The target was a KHA domain-containing protein from asterids.

Target sequence: MMAEKAYKRKCTVYPFHPWDRKDNTKHGVVLWVPHSIEALVESAVEHLKVSMDSFLFLTEDAAKILDVNMICDNQKLYLITESQ

Starting nanobody, numbered sequentially along the chain: QVQLVESGGGLVQTGGSLRLSCAASGRTDSLYKVGWFRQAPGKEREFVSSISWRVGNTFYANSVKGRFTISRDNAKNTVYLQMNSLKAEDTAVYYCAAATKIVSSSEFEEKADYWGQGTQVTVSS

Predicted starting complex, target first:
Amino acid sequence: MMAEKAYKRKCTVYPFHPWDRKDNTKHGVVLWVPHSIEALVESAVEHLKVSMDSFLFLTEDAAKILDVNMICDNQKLYLITESQ
Amino acid sequence: QVQLVESGGGLVQTGGSLRLSCAASGRTDSLYKVGWFRQAPGKEREFVSSISWRVGNTFYANSVKGRFTISRDNAKNTVYLQMNSLKAEDTAVYYCAAATKIVSSSEFEEKADYWGQGTQVTVSS
């Protein structure tokens, strides 16, 4: 019998590209997944204490996450600045 | 370019309230964060509160949390700082600031692109 409550989702956000092995000394932050991708980036930059001109969230496979509804509980996300 | 104009400062007794306004004009669609800093005589300028321009997330310095509320009127491109339960230590010039970058509160002062002229708040006992 399953008894787990899943009212909220958490993700872990890292401030580097998922394939950048040399940047593994930076720690990620665990965040509640909010209702929009814009709210997620703001929470992420606040807790990571960074700034950026633009943003993109990637999965471990470097696939783009554009909608928070595609984020699974306990998912790792990689926040990068997209070049113009 | 963006221009910021503060208003609403004044003299108020301890325990009183004031509401500051920061009217933004110009290319306001370029903003990500707007907020308030304050500077008392002989002290360094310090962060008070900020609001994300598009999302509406709010952030507060520990010294004002629970007493101050930041909000935005989207139709007027104006940010408000409602200051309640004012103390003598809240006496300062309050500055509105805005950034075009997505910035943390800790980087906001350094990365802010636009600043208002300031409005004086004086809290007397």

Each effect reported here rests on a computed assessment of a predicted interface, with neither structures nor outcomes measured.

## Candidate 1: S105Y

The CDR3 swap S105Y was predicted to be very harmful. In the starting design, Ser105 made two hydrogen bonds to Glu46 on the target's helix, one involving the backbone. With tyrosine there, the nanobody could no longer be placed reliably on the target. The ring was probably too bulky for a spot where a short hydroxyl side chain already reached its partner.

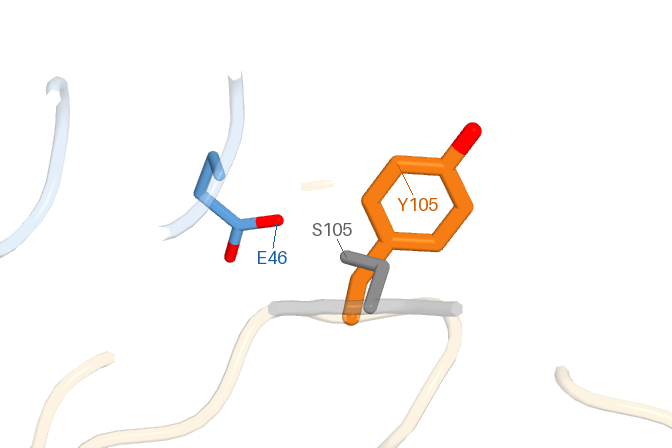
S105Y beside target Glu46, with the old side chain in gray, the new one in orange and the target's residues in blue. Here and below, any dashes link polar atoms that lie close in one sampled model; some don't hold up in repeat predictions, and the text doesn't count them.

## Candidate 2: F59N

In CDR2, F59N came out as harmless in the prediction, but it offered no gain and was not kept. Phe59 had rested against target Glu46, which the smaller asparagine only grazed. Meanwhile, binder Tyr32 met target Glu42 and binder Ile102 met target Ser54, perhaps making up for the missing ring.

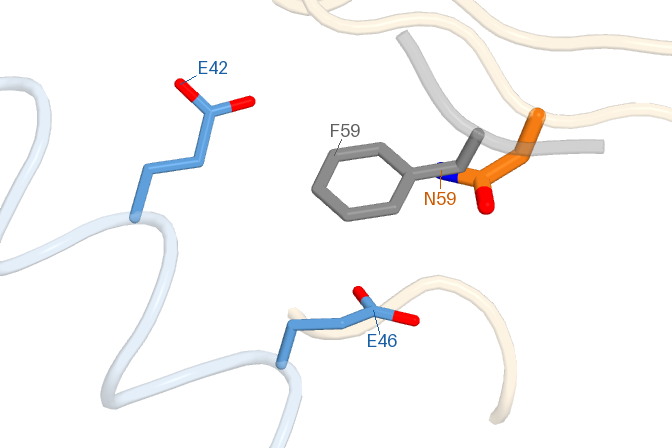
F59N with target Glu42 and Glu46.

## Candidate 3: I102L/S104L

Two CDR3 swaps together, I102L/S104L, were predicted to do severe harm. Ile102 had lain against a hydrophobic patch formed by target Val41, Val45, Met52 and Phe55, and Ser104 against target Glu46 and Lys49. Their main chains also hydrogen-bonded to that of the target loop, at Met52 and Val50 respectively. The two leucines gave no trustworthy complex. Either change of shape could have upset this close fit, and the pair could not show which.

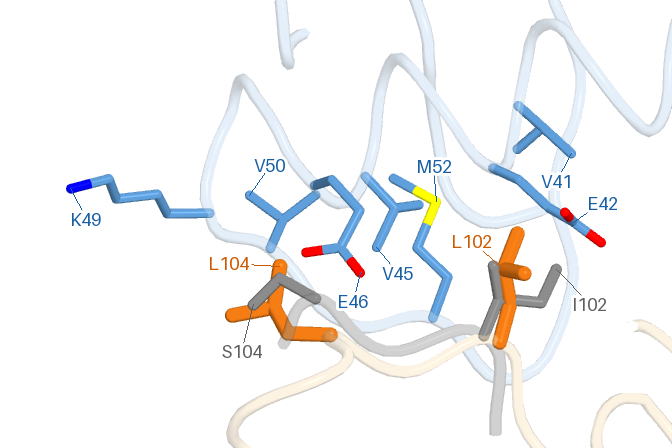
I102L/S104L among target Val41, Val45, Glu46, Lys49, Val50 and Met52.

## Candidate 4: S52I

The prediction for S52I, in CDR2, was also strongly harmful. The Ser52 hydroxyl had formed a hydrogen bond with target Glu42, and the variant had no dependable binding geometry. Isoleucine would remove that bond and push a branched hydrocarbon toward a carboxylate, a plausible reason for the loss.

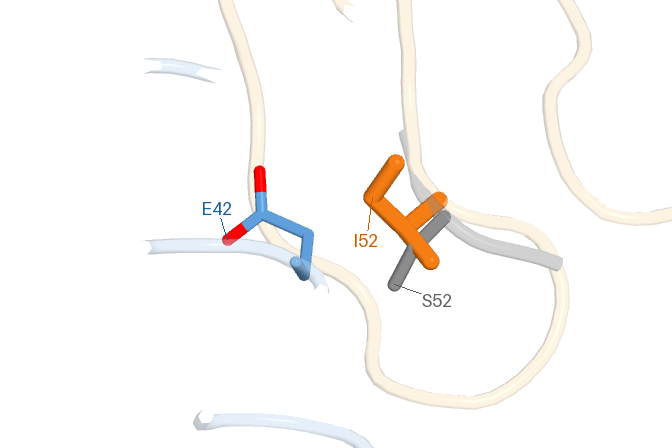
S52I next to target Glu42.

## Candidate 5: K33R

K33R, a conservative swap in CDR1, was predicted to be neutral and was set aside. Lysine and arginine alike only brushed target Glu42 and Glu46. Farther off, binder Ile102 picked up target Ser54, while binder Ser104 lost its contact with target Lys49 and its main-chain bond to target Val50. Binder Glu107 also left that valine. These shifts apparently cost little overall.

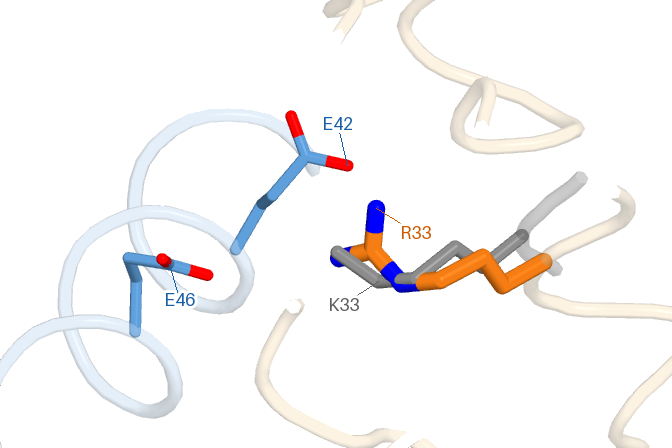
K33R near target Glu42 and Glu46.

## Candidate 6: K101Y/V103S

A large harmful effect was computed for K101Y/V103S in CDR3. Lys101 had formed a salt bridge with target Asp53, and Val103 had leaned on target Ser51. The pair removed a complementary charge and a nonpolar contact along the same target loop, and no reliable complex emerged. Neither swap was tried alone, so their shares of the damage stayed unknown.

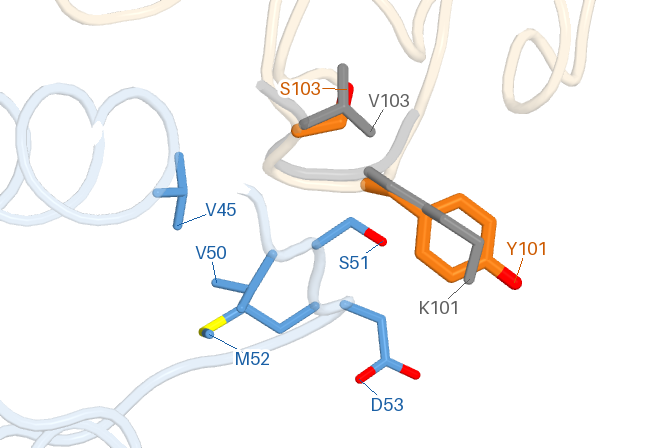
K101Y/V103S with target Val45, Val50, Ser51, Met52 and Asp53.

## Candidate 7: N57R

The CDR2 swap N57R was modelled as harmless, with no advantage, so the starting sequence remained the best design so far. Asn57 skimmed target Ala39 and Glu42, and arginine added only a glancing touch on target Ser43, forming no salt bridge. Binder Ser104 gained contact with target Val45, while binder Glu107 lost its packing against target Val50 and both hydrogen bonds to target Ser51.

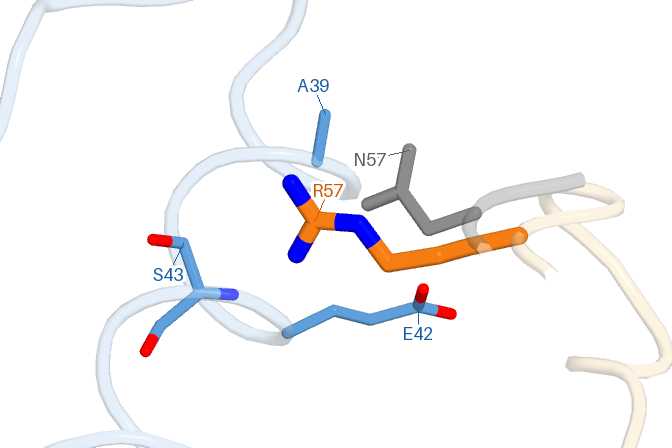
N57R near target Ala39, Glu42 and Ser43.

## Candidate 8: I102N

On its own, I102N was predicted to be highly harmful. It replaced the CDR3 isoleucine that covered target Val41, Val45, Met52 and Phe55 with a polar residue of roughly similar size, and the nanobody's position became uncertain. An amide buried among those side chains would give up water and find few hydrogen-bond partners, which suggested that this site needed a hydrophobic occupant.

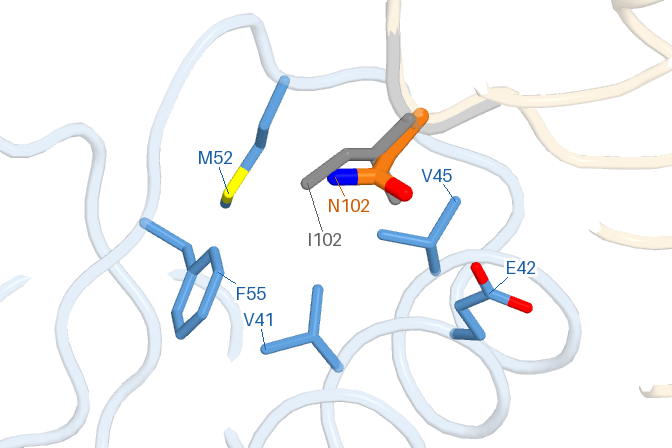
I102N facing target Val41, Glu42, Val45, Met52 and Phe55.

## Candidate 9: I102A/K111T

The CDR3 pair I102A/K111T was harmful in the prediction, though less drastically than I102N. Alanine kept position 102 nonpolar but lacked most of the carbon that had covered the target's hydrophobic patch. Binder Lys111 had hardly reached target Ser51. That made the lost isoleucine the likelier cause, but with two swaps and no reliable structure, it remained an inference.

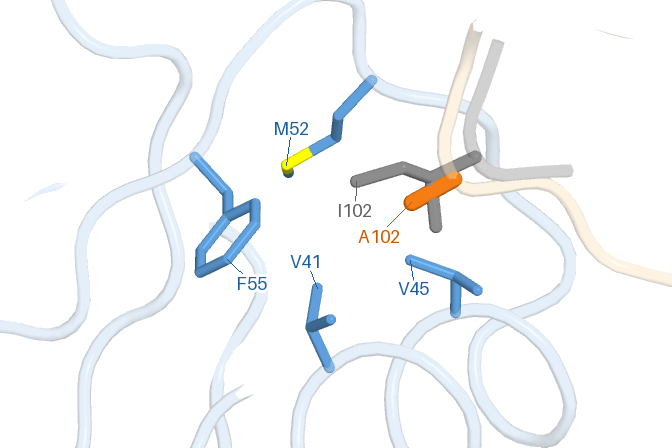
I102A with target Val41, Val45, Met52 and Phe55.

## Candidate 10: S104D

S104D was predicted to do great harm. Ser104 had sat against target Glu46 and Lys49, with its main chain bonded to target Val50, and the aspartate variant could not be positioned with confidence. A carboxylate here might have been repelled by the target's glutamate despite the nearby lysine, or it might simply have been too large.

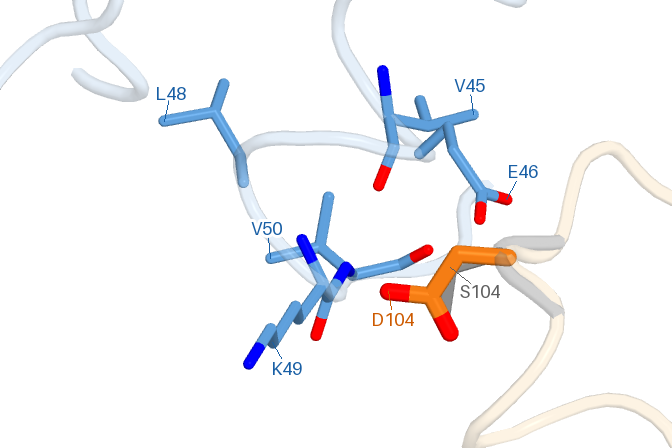
S104D laid onto the earlier design's pose, with target Val45, Glu46, Leu48, Lys49 and Val50.

## Candidate 11: F59Y

F59Y was predicted to be helpful, and this candidate became the best design so far. Tyrosine kept the CDR2 ring against target Glu46 and added a hydrogen bond to target Glu42. Around it, binder Lys33 formed a salt bridge with target Glu46 and binder Asn57 settled against target Glu42, although binder Ser104 lost touch with Glu46. Since removing the ring in F59N had changed little, the benefit probably came from a hydroxyl held far enough out to reach the acid, along with the neighboring adjustments.

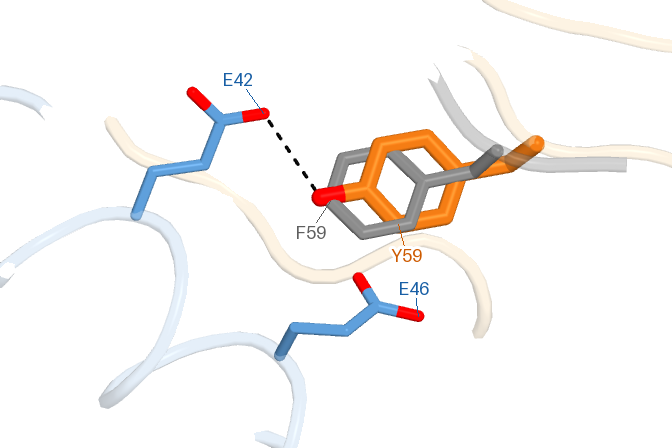
F59Y beside target Glu42 and Glu46.

## Candidate 12: E107L

Added to F59Y, the CDR3 swap E107L was computed to be helpful and was carried forward. Glu107 had touched target Val50 and made two hydrogen bonds to target Ser51. Leucine gave up both bonds and kept the valine contact, while binder Ser104 gained packing against target Val45 and Glu46. Exposed hydrogen bonds often contribute little because water competes for them, so a nonpolar neighbor for the valine may have been worth more.

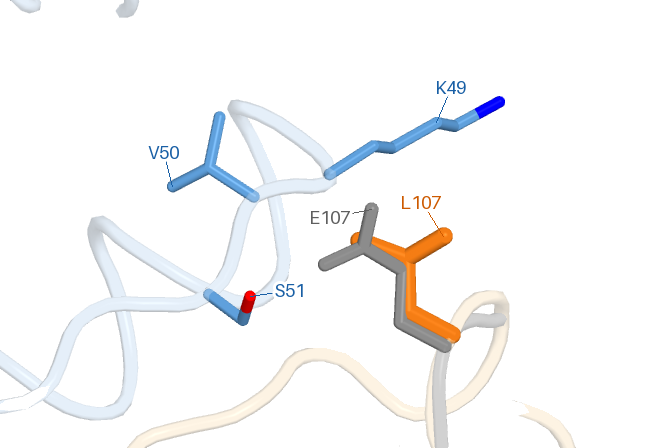
E107L with target Lys49, Val50 and Ser51.

## Candidate 13: S104Y

Against the F59Y/E107L design, S104Y was predicted to be very harmful. Tyrosine lay against target Glu46, Lys49 and Val50, but lacked the serine's contact with target Val45 and its main-chain bond to Val50. The losses spread, as binder Tyr59, Leu107 and Lys111 stopped packing against target Glu46, Val50 and Ser51 respectively. The ring seemed to wedge the two surfaces apart.

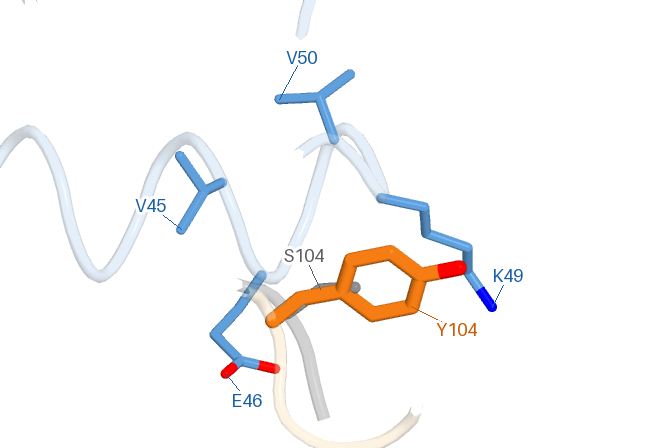
S104Y among target Val45, Glu46, Lys49 and Val50.

## Candidate 14: S104W

Severe harm was likewise predicted for S104W. Tryptophan touched the same three target residues as tyrosine, again at the expense of the target Val45 contact and the main-chain bond to target Val50. Binder Leu107 and Lys111 also lost their hold on the target loop. The extra aromatic surface apparently could not repay the loss of a close approach.

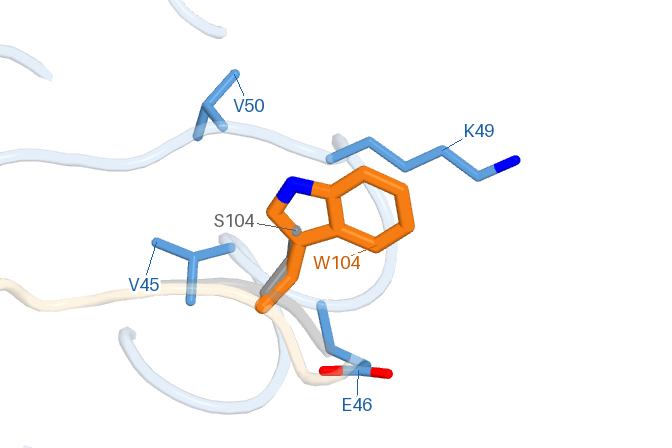
S104W among target Val45, Glu46, Lys49 and Val50.

## Candidate 15: S104T

S104T was modelled as strongly harmful too. Threonine retains a hydroxyl and adds just one methyl group, yet it yielded no dependable complex. With aspartate, tyrosine and tryptophan also faring badly, the simplest reading was steric: the space between the target's helix and loop seemed to admit serine and nothing larger.

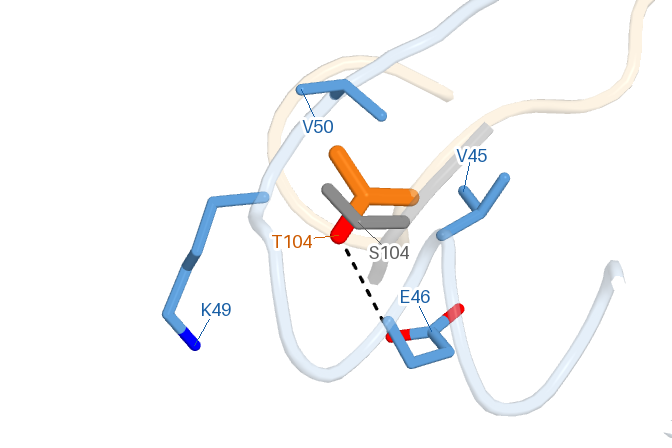
S104T with target Val45, Glu46, Lys49 and Val50.

## Candidate 16: V55R

Back in CDR2, V55R was predicted to be harmless but no better, and it was not retained. Val55 had rested on target Glu38, Ala39 and Glu42. Arginine kept the first two contacts, formed a salt bridge with target Glu42 and hydrogen-bonded to target Ser36. The contacts alone did not explain the lack of gain, though ordering and desolvating a long charged side chain may have offset the new bonds.

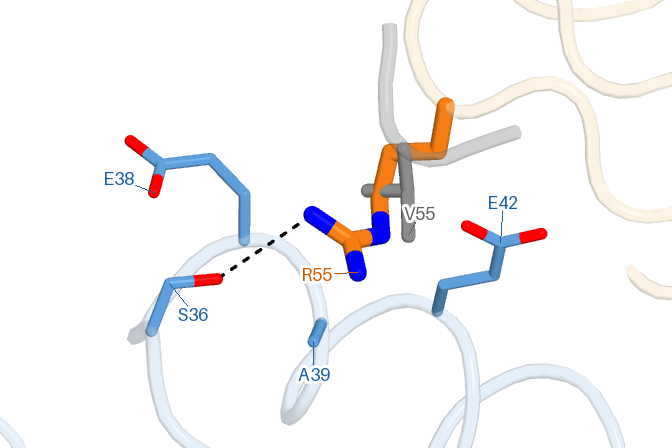
V55R near target Ser36, Glu38, Ala39 and Glu42.

## Candidate 17: V55L/I102F

Together, V55L/I102F were predicted to be helpful, and both joined F59Y/E107L in the best design so far. In CDR2, Leu55 stayed on target Ala39 and Glu42 but left Glu38. In CDR3, Phe102 preserved the contacts with target Met52, Ser54 and Phe55 and the main-chain bond to Met52, while exchanging target Val45 for Val41 and Asp53. Binder Leu107 also reached target Ser51. An aromatic ring plausibly covered the hydrophobic patch more fully, but neither swap was tested separately, so the credit belonged to the pair.

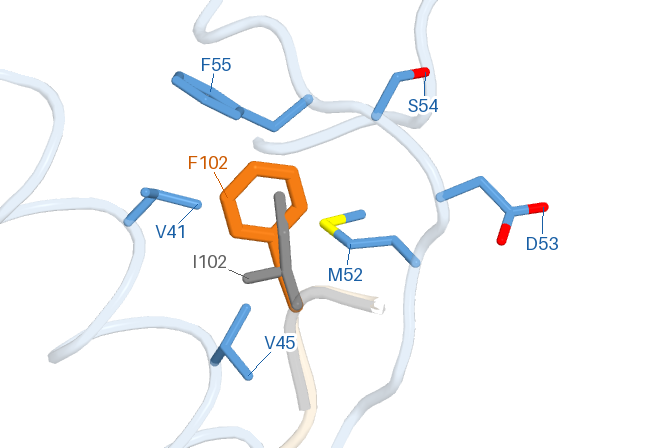
I102F with target Val41, Val45, Met52, Asp53, Ser54 and Phe55.

## Candidate 18: L107E

Restoring the original CDR3 residue with L107E was predicted to be harmful, so leucine stayed. Leu107 had contacted both target Val50 and Ser51, whereas glutamate touched only the valine and did not recover its earlier hydrogen bonds. The exchange had now been run in both directions, and each time the predictions preferred the nonpolar side chain.

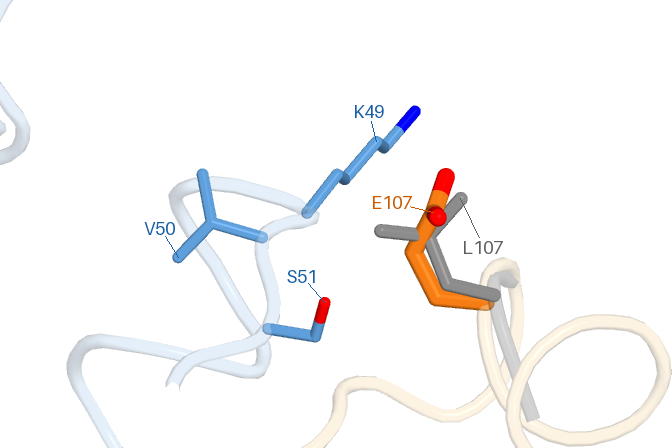
L107E beside target Lys49, Val50 and Ser51.

## The resulting design

The best design overall was candidate 17, carrying V55L/F59Y/I102F/E107L. It was predicted to be far better than the starting nanobody, and its interface was modelled with confidence.

Final sequence: QVQLVESGGGLVQTGGSLRLSCAASGRTDSLYKVGWFRQAPGKEREFVSSISWRLGNTYYANSVKGRFTISRDNAKNTVYLQMNSLKAEDTAVYYCAAATKFVSSSLFEEKADYWGQGTQVTVSS

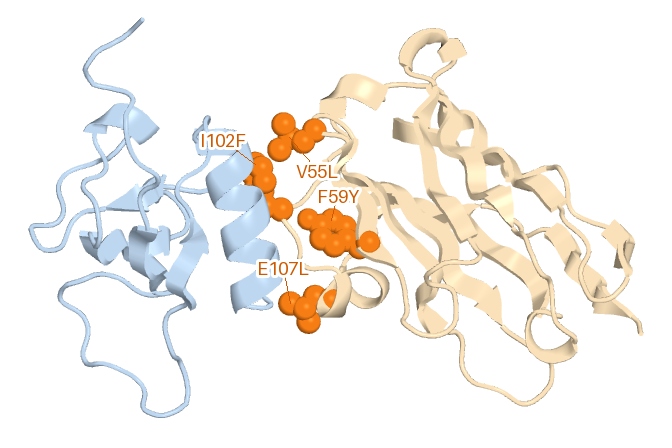
The whole final complex, with the target in pale blue, the binder in pale orange and the side chains that differ from the start as orange spheres.

Along the target's loop, the predictions favored a closely fitting CDR3, with binder positions 102 and 104 bonded through the main chain to target Met52 and Val50. Position 102 called for a large hydrophobic side chain, either isoleucine or the phenylalanine that arrived with Leu55, and position 104 for serine. Leucine was preferred to glutamate at binder position 107. Binder Lys101, paired with target Asp53, and Val103, against target Ser51, were best retained, though they were only changed together.

Along the target's helix, the predictions favored hydrogen-bond donors for the two central acids. Binder Ser52, Asn57 and Tyr59 converged on target Glu42, with binder Leu55 packed alongside, while binder Ser105 and Lys33 engaged target Glu46. Acidic as this surface was, arginine at binder position 33, 55 or 57 brought no predicted gain. The swaps to avoid were those that put bulky residues in place of binder Ser52 or Ser105, made position 102 polar or probably also small, or enlarged Ser104 by even a methyl group.